# Nanobody mutants against a phage baseplate protein

The target is a phage baseplate protein from Vibrionaceae: MIAIDPESGRTVTGEAALLCRFKKILTTVPTSRAKRREVGNRALSLLGKRQTPTTAMIVQNLTLEALSLPVNGLTEFTATRCQANPTKTGFEVAVYGIWQGRTLTLTGAL

The starting nanobody, numbered sequentially along its chain: DVQLVESGGGLVQPGGSLRLSCAASESISGVFGLAWYRQGPGEQRELVAVINSNGNTYYADSVKGRFTISRDNAKNMVYLLMSNLRPEDTAVYYCNRLGRGPWGQGTQVTVSS

Structure prediction before any mutation:
Amino acid sequence: MIAIDPESGRTVTGEAALLCRFKKILTTVPTSRAKRREVGNRALSLLGKRQTPTTAMIVQNLTLEALSLPVNGLTEFTATRCQANPTKTGFEVAVYGIWQGRTLTLTGAL
Amino acid sequence: DVQLVESGGGLVQPGGSLRLSCAASESISGVFGLAWYRQGPGEQRELVAVINSNGNTYYADSVKGRFTISRDNAKNMVYLLMSNLRPEDTAVYYCNRLGRGPWGQGTQVTVSS
């Protein structure tokens, strides 16, 4: 797996590339255009709402949805569970899953 | 977008049961999250239950233990089995893809003695 690290502009591989792609999708705002409607993470629309357990549940499920879509380019990571914890400005998410036979946890901020 | 049509609502006494149905216009096999919402008089629409494509379910605290969401991908149906109904469960119930696509007309559930 290969990705570009947005901070350094350098190519990264392996788990570092997986994390870069995860963080990109996690924070990608979906377009309203029909042919690209599924790209990104719909959970971002919830960041201005009250941070209740119900909102966290929606954020978790929309993040898992985003990771399940082939257009987002992370289907090699089999996500099994997502936990969303409130922060001052949004959510910190932890996504548990399997990549190349290994158990991994991917973390990021919304 | 997949269109979802709700049915099965009605008038029921407290403690009663109802099963709501949601018919999809297209296959739901590729749809990750399906949900029931409800909107009571003068209230905002609230999430009631979610079922995702791997079978995992999530429930609002107010309905946990009384409501069961299920999906039948072969029939393109989503269900909400409601048991031990209370007056506060009175609402219009909606089936939706966690806010994606248009909302249907919903189905009215009224719990009254």

All structures and binding effects described here are computed predictions, not measurements.

## Y58E

Binder Tyr58, in CDR2, rests against Met57 and Asn61 on a target helix. Changing it to glutamate is expected to enhance affinity. Glu58 keeps the Met57 contact and hydrogen-bonds to target Gln60 and Asn61, probably because a carboxylate suits these amides better than a ring does. This mutant becomes the parent.

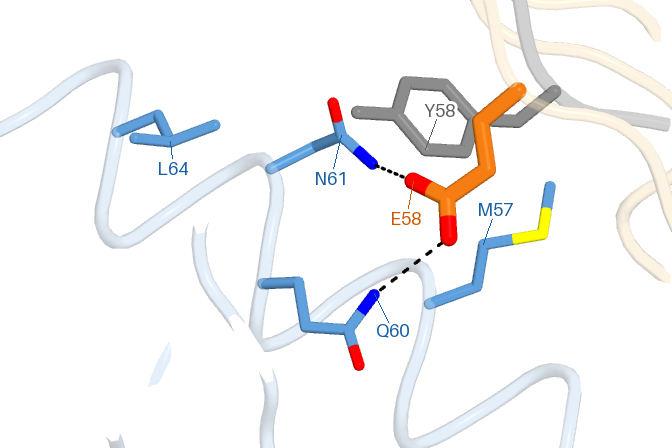
Y58E beside target Met57, Gln60, Asn61 and Leu64, with the old side chain gray, the new one orange and target residues blue. Throughout, dashed lines are the polar contacts of just the one model drawn; the discussion ignores those that don't recur across predictions.

## V50I/G99D

Binder Val50 in CDR2 contacts target Asn61, while Gly99 in CDR3 grazes target Arg42. The pair of changes is predicted to be helpful. Ile50 additionally reaches target Met57, and Asp99 lightly touches Arg42, Leu46 and Ile58, although binder Phe32 leaves target Ser68. Fuller hydrophobic packing or an acid near Arg42 could explain the gain. Both changes join Glu58 in the parent.

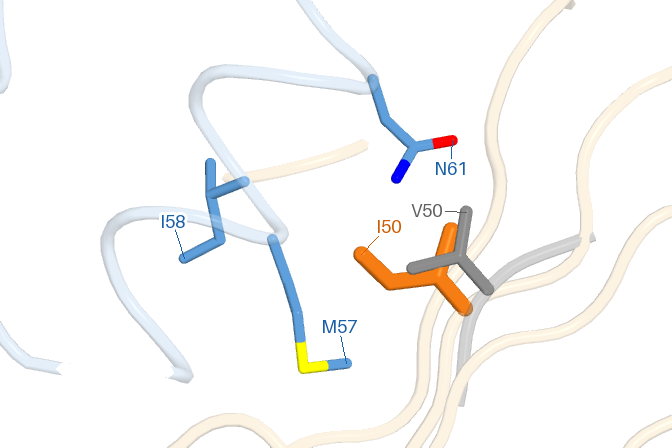
V50I with target Met57, Ile58 and Asn61.

## I50G/R100K

The parent's Ile50 lies against target Met57 and Asn61. Its Arg100, in CDR3, forms salt bridges with target Glu38 and Glu65 while sitting against the like-charged Arg42. This mutant is far inferior by the score and has no reliable binding pose. Glycine may leave a cavity, and lysine may bridge two acids less well, but their effects cannot be separated.

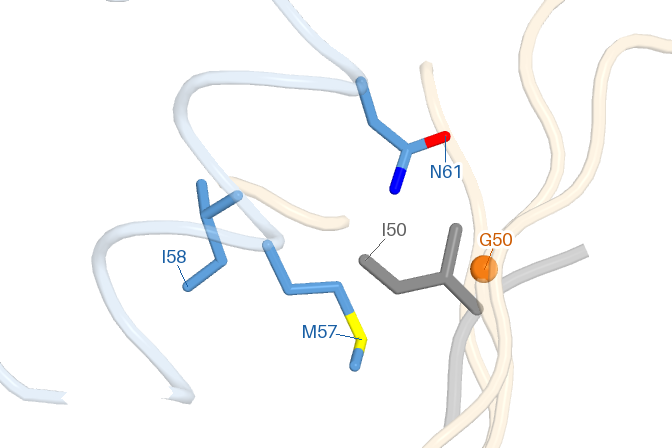
I50G with target Met57, Ile58 and Asn61.

## F32W/E58Y

In CDR1, binder Phe32 leans on target Leu64 and Glu65, while Glu58 bonds to target Gln60 and Asn61. Together the changes are expected to reduce affinity. Trp32 keeps those contacts and adds a hydrogen bond to the Asn61 backbone, but Tyr58 only packs. Losing the glutamate's bonds probably outweighs anything the indole offers.

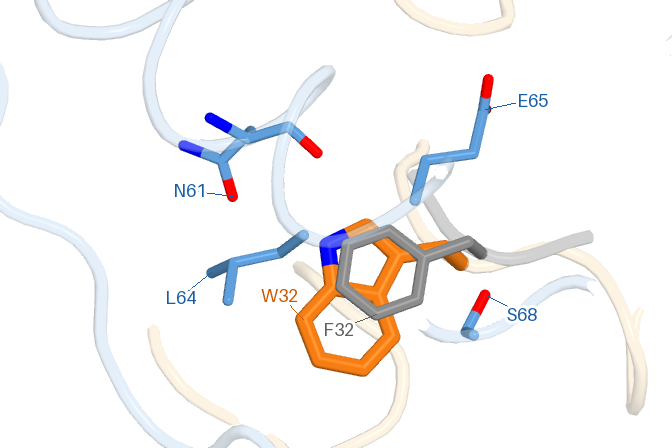
F32W with target Asn61, Leu64, Glu65 and Ser68.

## V31F/E58W

Binder Val31 in CDR1 has no persistent target contact, whereas Glu58 engages target Met57, Gln60 and Asn61. The prediction is that this combination is very harmful. Phe31 finds no steady partner either. Trp58 retains only Met57, and binder Leu47 and Ile50 both lose that methionine, making position 58 the likelier cause.

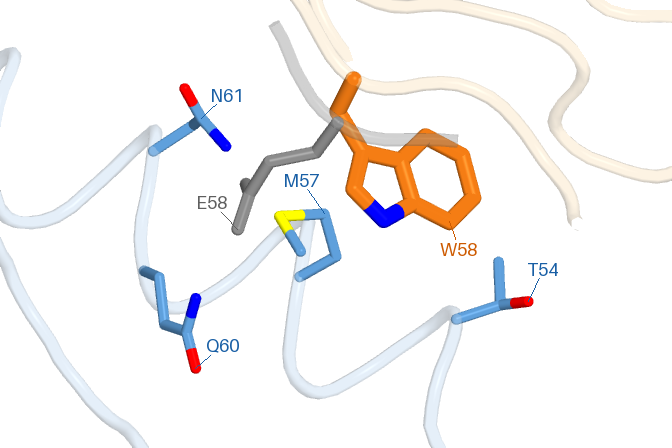
E58W with target Thr54, Met57, Gln60 and Asn61.

## E58W

Here binder Glu58, with its hydrogen bonds to target Gln60 and Asn61, is changed alone. Affinity is expected to fall sharply. The bonds disappear again, as does the packing of binder Leu47 and Ile50 on target Met57. Tryptophan therefore suffices for a large loss, plausibly by crowding its neighbors as well as removing the carboxylate.

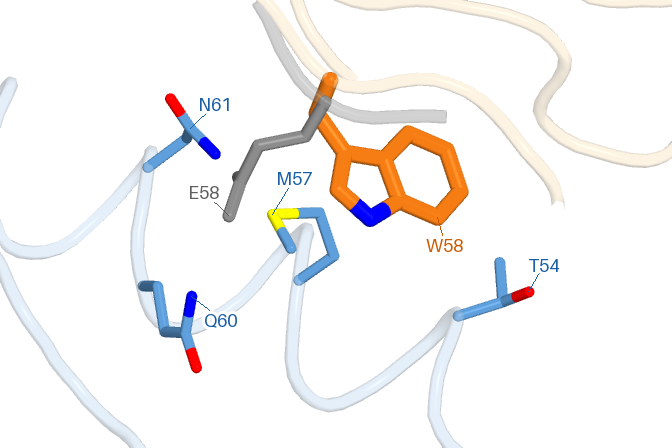
The single change E58W with target Thr54, Met57, Gln60 and Asn61.

## I50T/Y59W

Binder Ile50 contacts target Met57 and Asn61, and Tyr59 in CDR2 only brushes Met57. By the score, the mutant is much inferior to the parent. Thr50 hydrogen-bonds to Asn61 but loses Met57, and Trp59 remains peripheral. Elsewhere, binder Arg97 loses a backbone hydrogen bond to target Arg42, while binder Phe32 and Asn56 gain contacts. The additions apparently cannot compensate for what is lost.

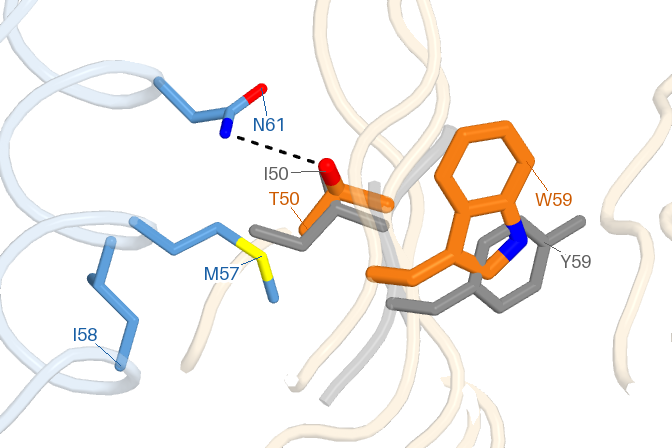
I50T/Y59W with target Met57, Ile58 and Asn61.

## E58Y/R100Y

These changes replace two charged binder residues: Glu58, bonded to target Gln60 and Asn61, and Arg100, paired with target Glu38 and Glu65. They are predicted to be harmful. Tyr58 packs without hydrogen bonding, and Tyr100 just grazes target Arg42, whose backbone bond with the binder passes from Arg97 to Asp99. The missing polar interactions are the likely cost.

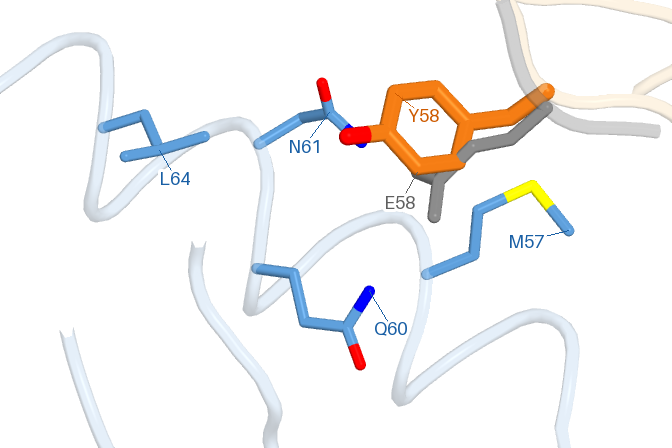
E58Y with target Met57, Gln60, Asn61 and Leu64.

## E58Y/Y59H

Binder Glu58 bonds to target Gln60 and Asn61, and its neighbor Tyr59 skims Met57. A large reduction in affinity is expected. Tyr58 again lacks the hydrogen bonds, and His59 makes no lasting contact. The drop exceeds those of the earlier E58Y combinations, hinting that Tyr59 matters in a way its contacts do not reveal.

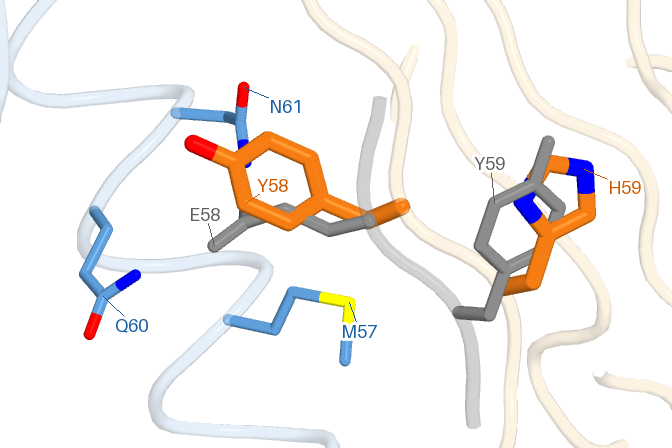
E58Y/Y59H with target Met57, Gln60 and Asn61.

## L98K/D99V

In CDR3, binder Leu98 makes a backbone hydrogen bond to target Arg42 and nestles against Asn61 and Leu62. Binder Asp99 lightly touches target Arg42, Leu46 and Ile58. The double change is predicted to be severely harmful, and no dependable pose emerges. Putting a positive charge in a partly hydrophobic site while removing an acid near Arg42 could be responsible.

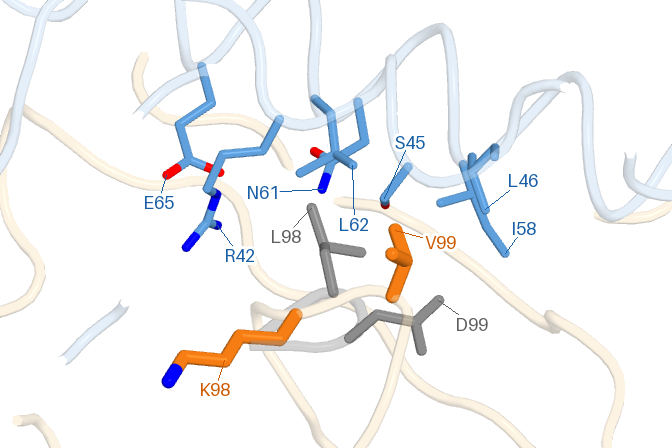
L98K/D99V with target Arg42, Ser45, Leu46, Ile58, Asn61, Leu62 and Glu65.

## R100L

Binder Arg100 bridges target Glu38 and Glu65 and lies against Arg42. Leucine here is expected to reduce affinity greatly, and the model cannot place the nanobody with confidence. Losing the salt bridges is a likely contributor. It is probably not the whole explanation, since the Tyr100 mutant also lacks them yet keeps a pose.

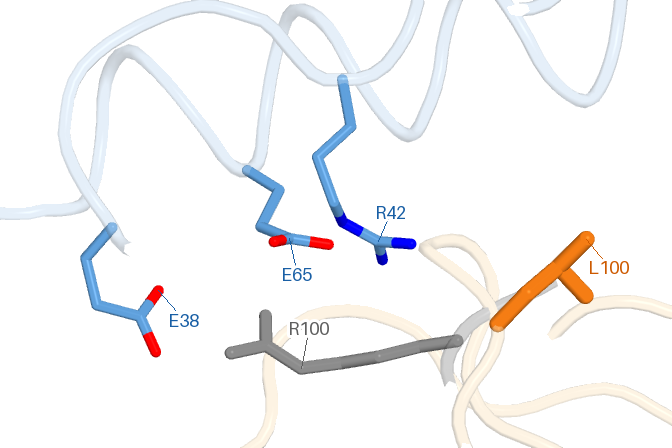
R100L laid onto the parent's pose, with target Glu38, Arg42 and Glu65.

## F32Y/N52L

Binder Phe32 sits on target Leu64 and Glu65, and Asn52 in CDR2 makes glancing contact with target Asn61. The mutant proves far inferior by the score. Tyr32 keeps its partners and adds target Ser68, while Leu52 still hardly touches Asn61. These contacts do not explain the loss.

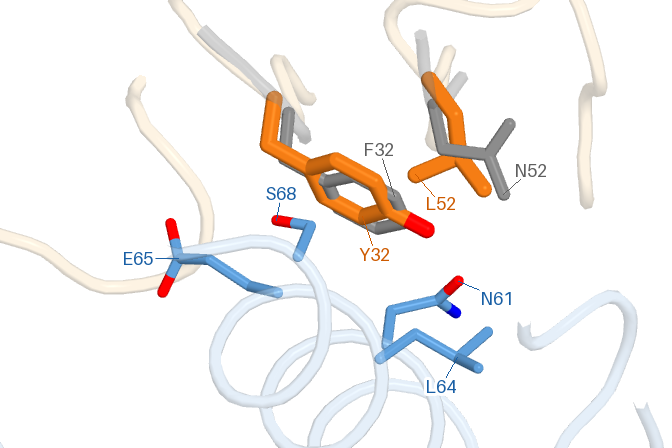
F32Y/N52L with target Asn61, Leu64, Glu65 and Ser68.

## F32L/Y59F

The parent's Phe32 covers target Leu64 and Glu65, and its Tyr59 is marginally in touch with target Met57. These changes are predicted to do considerable harm. Leu32 holds only Glu65, while Phe59 behaves much like tyrosine. Reduced hydrophobic packing at position 32 may be the reason, though the missing Tyr59 hydroxyl could contribute.

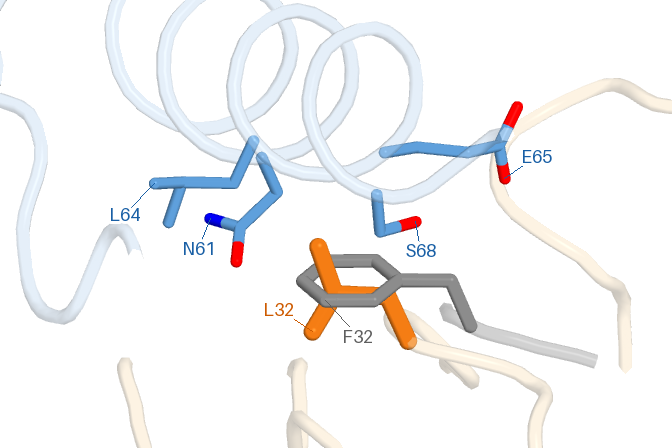
F32L with target Asn61, Leu64, Glu65 and Ser68.

## I50T/E58V

Binder Ile50 and Glu58 both contact target Met57 and Asn61, and Glu58 also bonds to Gln60. Expected affinity drops steeply, with no trustworthy pose. Shortening both side chains and removing the carboxylate probably leaves too little grip on this helix.

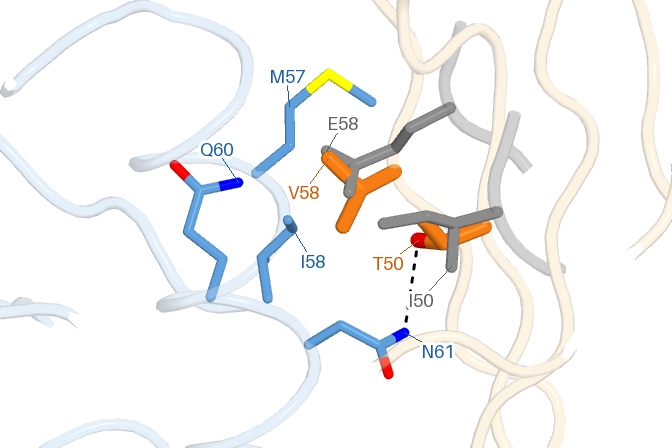
I50T/E58V with target Met57, Ile58, Gln60 and Asn61.

## G33A/N54V

Binder Gly33 in CDR1 has no stable target contact, and Asn54 in CDR2 only grazes Thr80 on a target strand. The pair is expected to enhance affinity greatly. Ala33 makes a backbone hydrogen bond to target Glu65, and Val54 packs against Thr80.

CDR1 also resettles: Val31 meets target Ser68 and Leu69, and Phe32 trades Leu64 and Glu65 for Glu38. Binder Leu47 loses target Met57. Alanine may steady the loop while valine complements the threonine's methyl group, but neither is tested alone. Both pass into the parent.

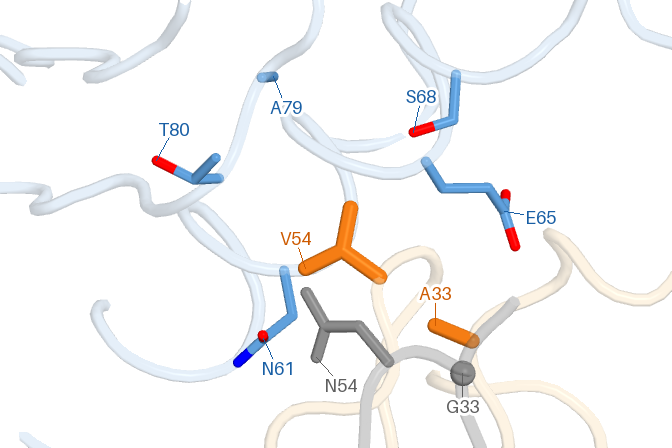
G33A/N54V with target Asn61, Glu65, Ser68, Ala79 and Thr80.

## S53L

In this parent, CDR2 residue Ser53 hydrogen-bonds to target Ser68 and the backbone of Leu64. Leucine is predicted to be harmful, and it makes no steady contact. Binder Phe32 returns to target Leu64 and Glu65, Val31 loses its packing, and Asp1 loses a salt bridge with target Arg37. The small hydroxyl probably helps hold the new arrangement.

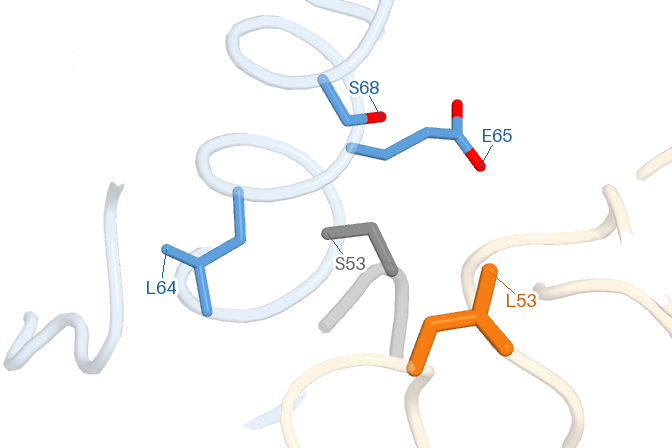
S53L with target Leu64, Glu65 and Ser68.

## What this target wants from a binder

The best design carries G33A/V50I/N54V/Y58E/G99D. It is far superior to the start by the score, and its interface is modelled with confidence.

Its sequence is: DVQLVESGGGLVQPGGSLRLSCAASESISGVFALAWYRQGPGEQRELVAIINSVGNTEYADSVKGRFTISRDNAKNMVYLLMSNLRPEDTAVYYCNRLDRGPWGQGTQVTVSS

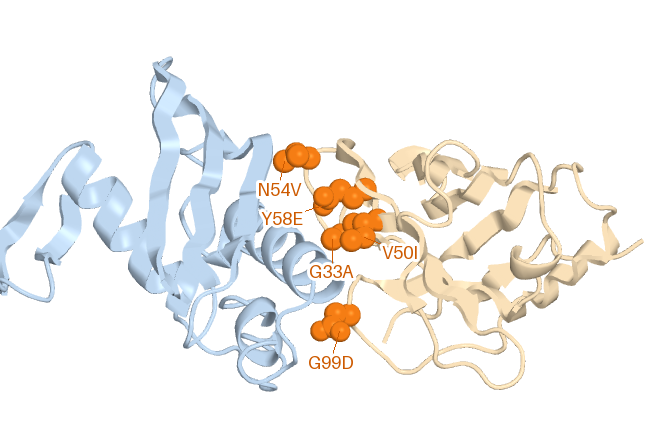
The final complex, with the target pale blue, the binder pale orange and side chains that differ from the start as orange spheres.

The predictions favor mixed chemistry along the target helix bearing Met57 and Asn61. Hydrophobic binder residues Leu47, Ile50 and Leu98 supply the packing, while Glu58 and Asn52 hydrogen-bond to its amides and Ser53 bonds farther along. Glu58 and Ser53 have the most direct support, since each is tested by a single change.

At the edges, the predictions favor Ala33 together with Val54, with binder Val31 and Phe32 against target Leu69 and Val54 against target Thr80. In CDR3, binder Leu98 and Asp99 make backbone hydrogen bonds to target Arg42. Binder Arg97 now provides the salt bridges to target Glu38 and Glu65, so the case for Arg100 rests on an earlier parent.

The predictions argue against aromatics at binder position 58 and leucine at 53 or 100. Shrinking Ile50, charging Leu98, and replacing Phe32 or Tyr59 also look unfavorable, although these appear only in combinations.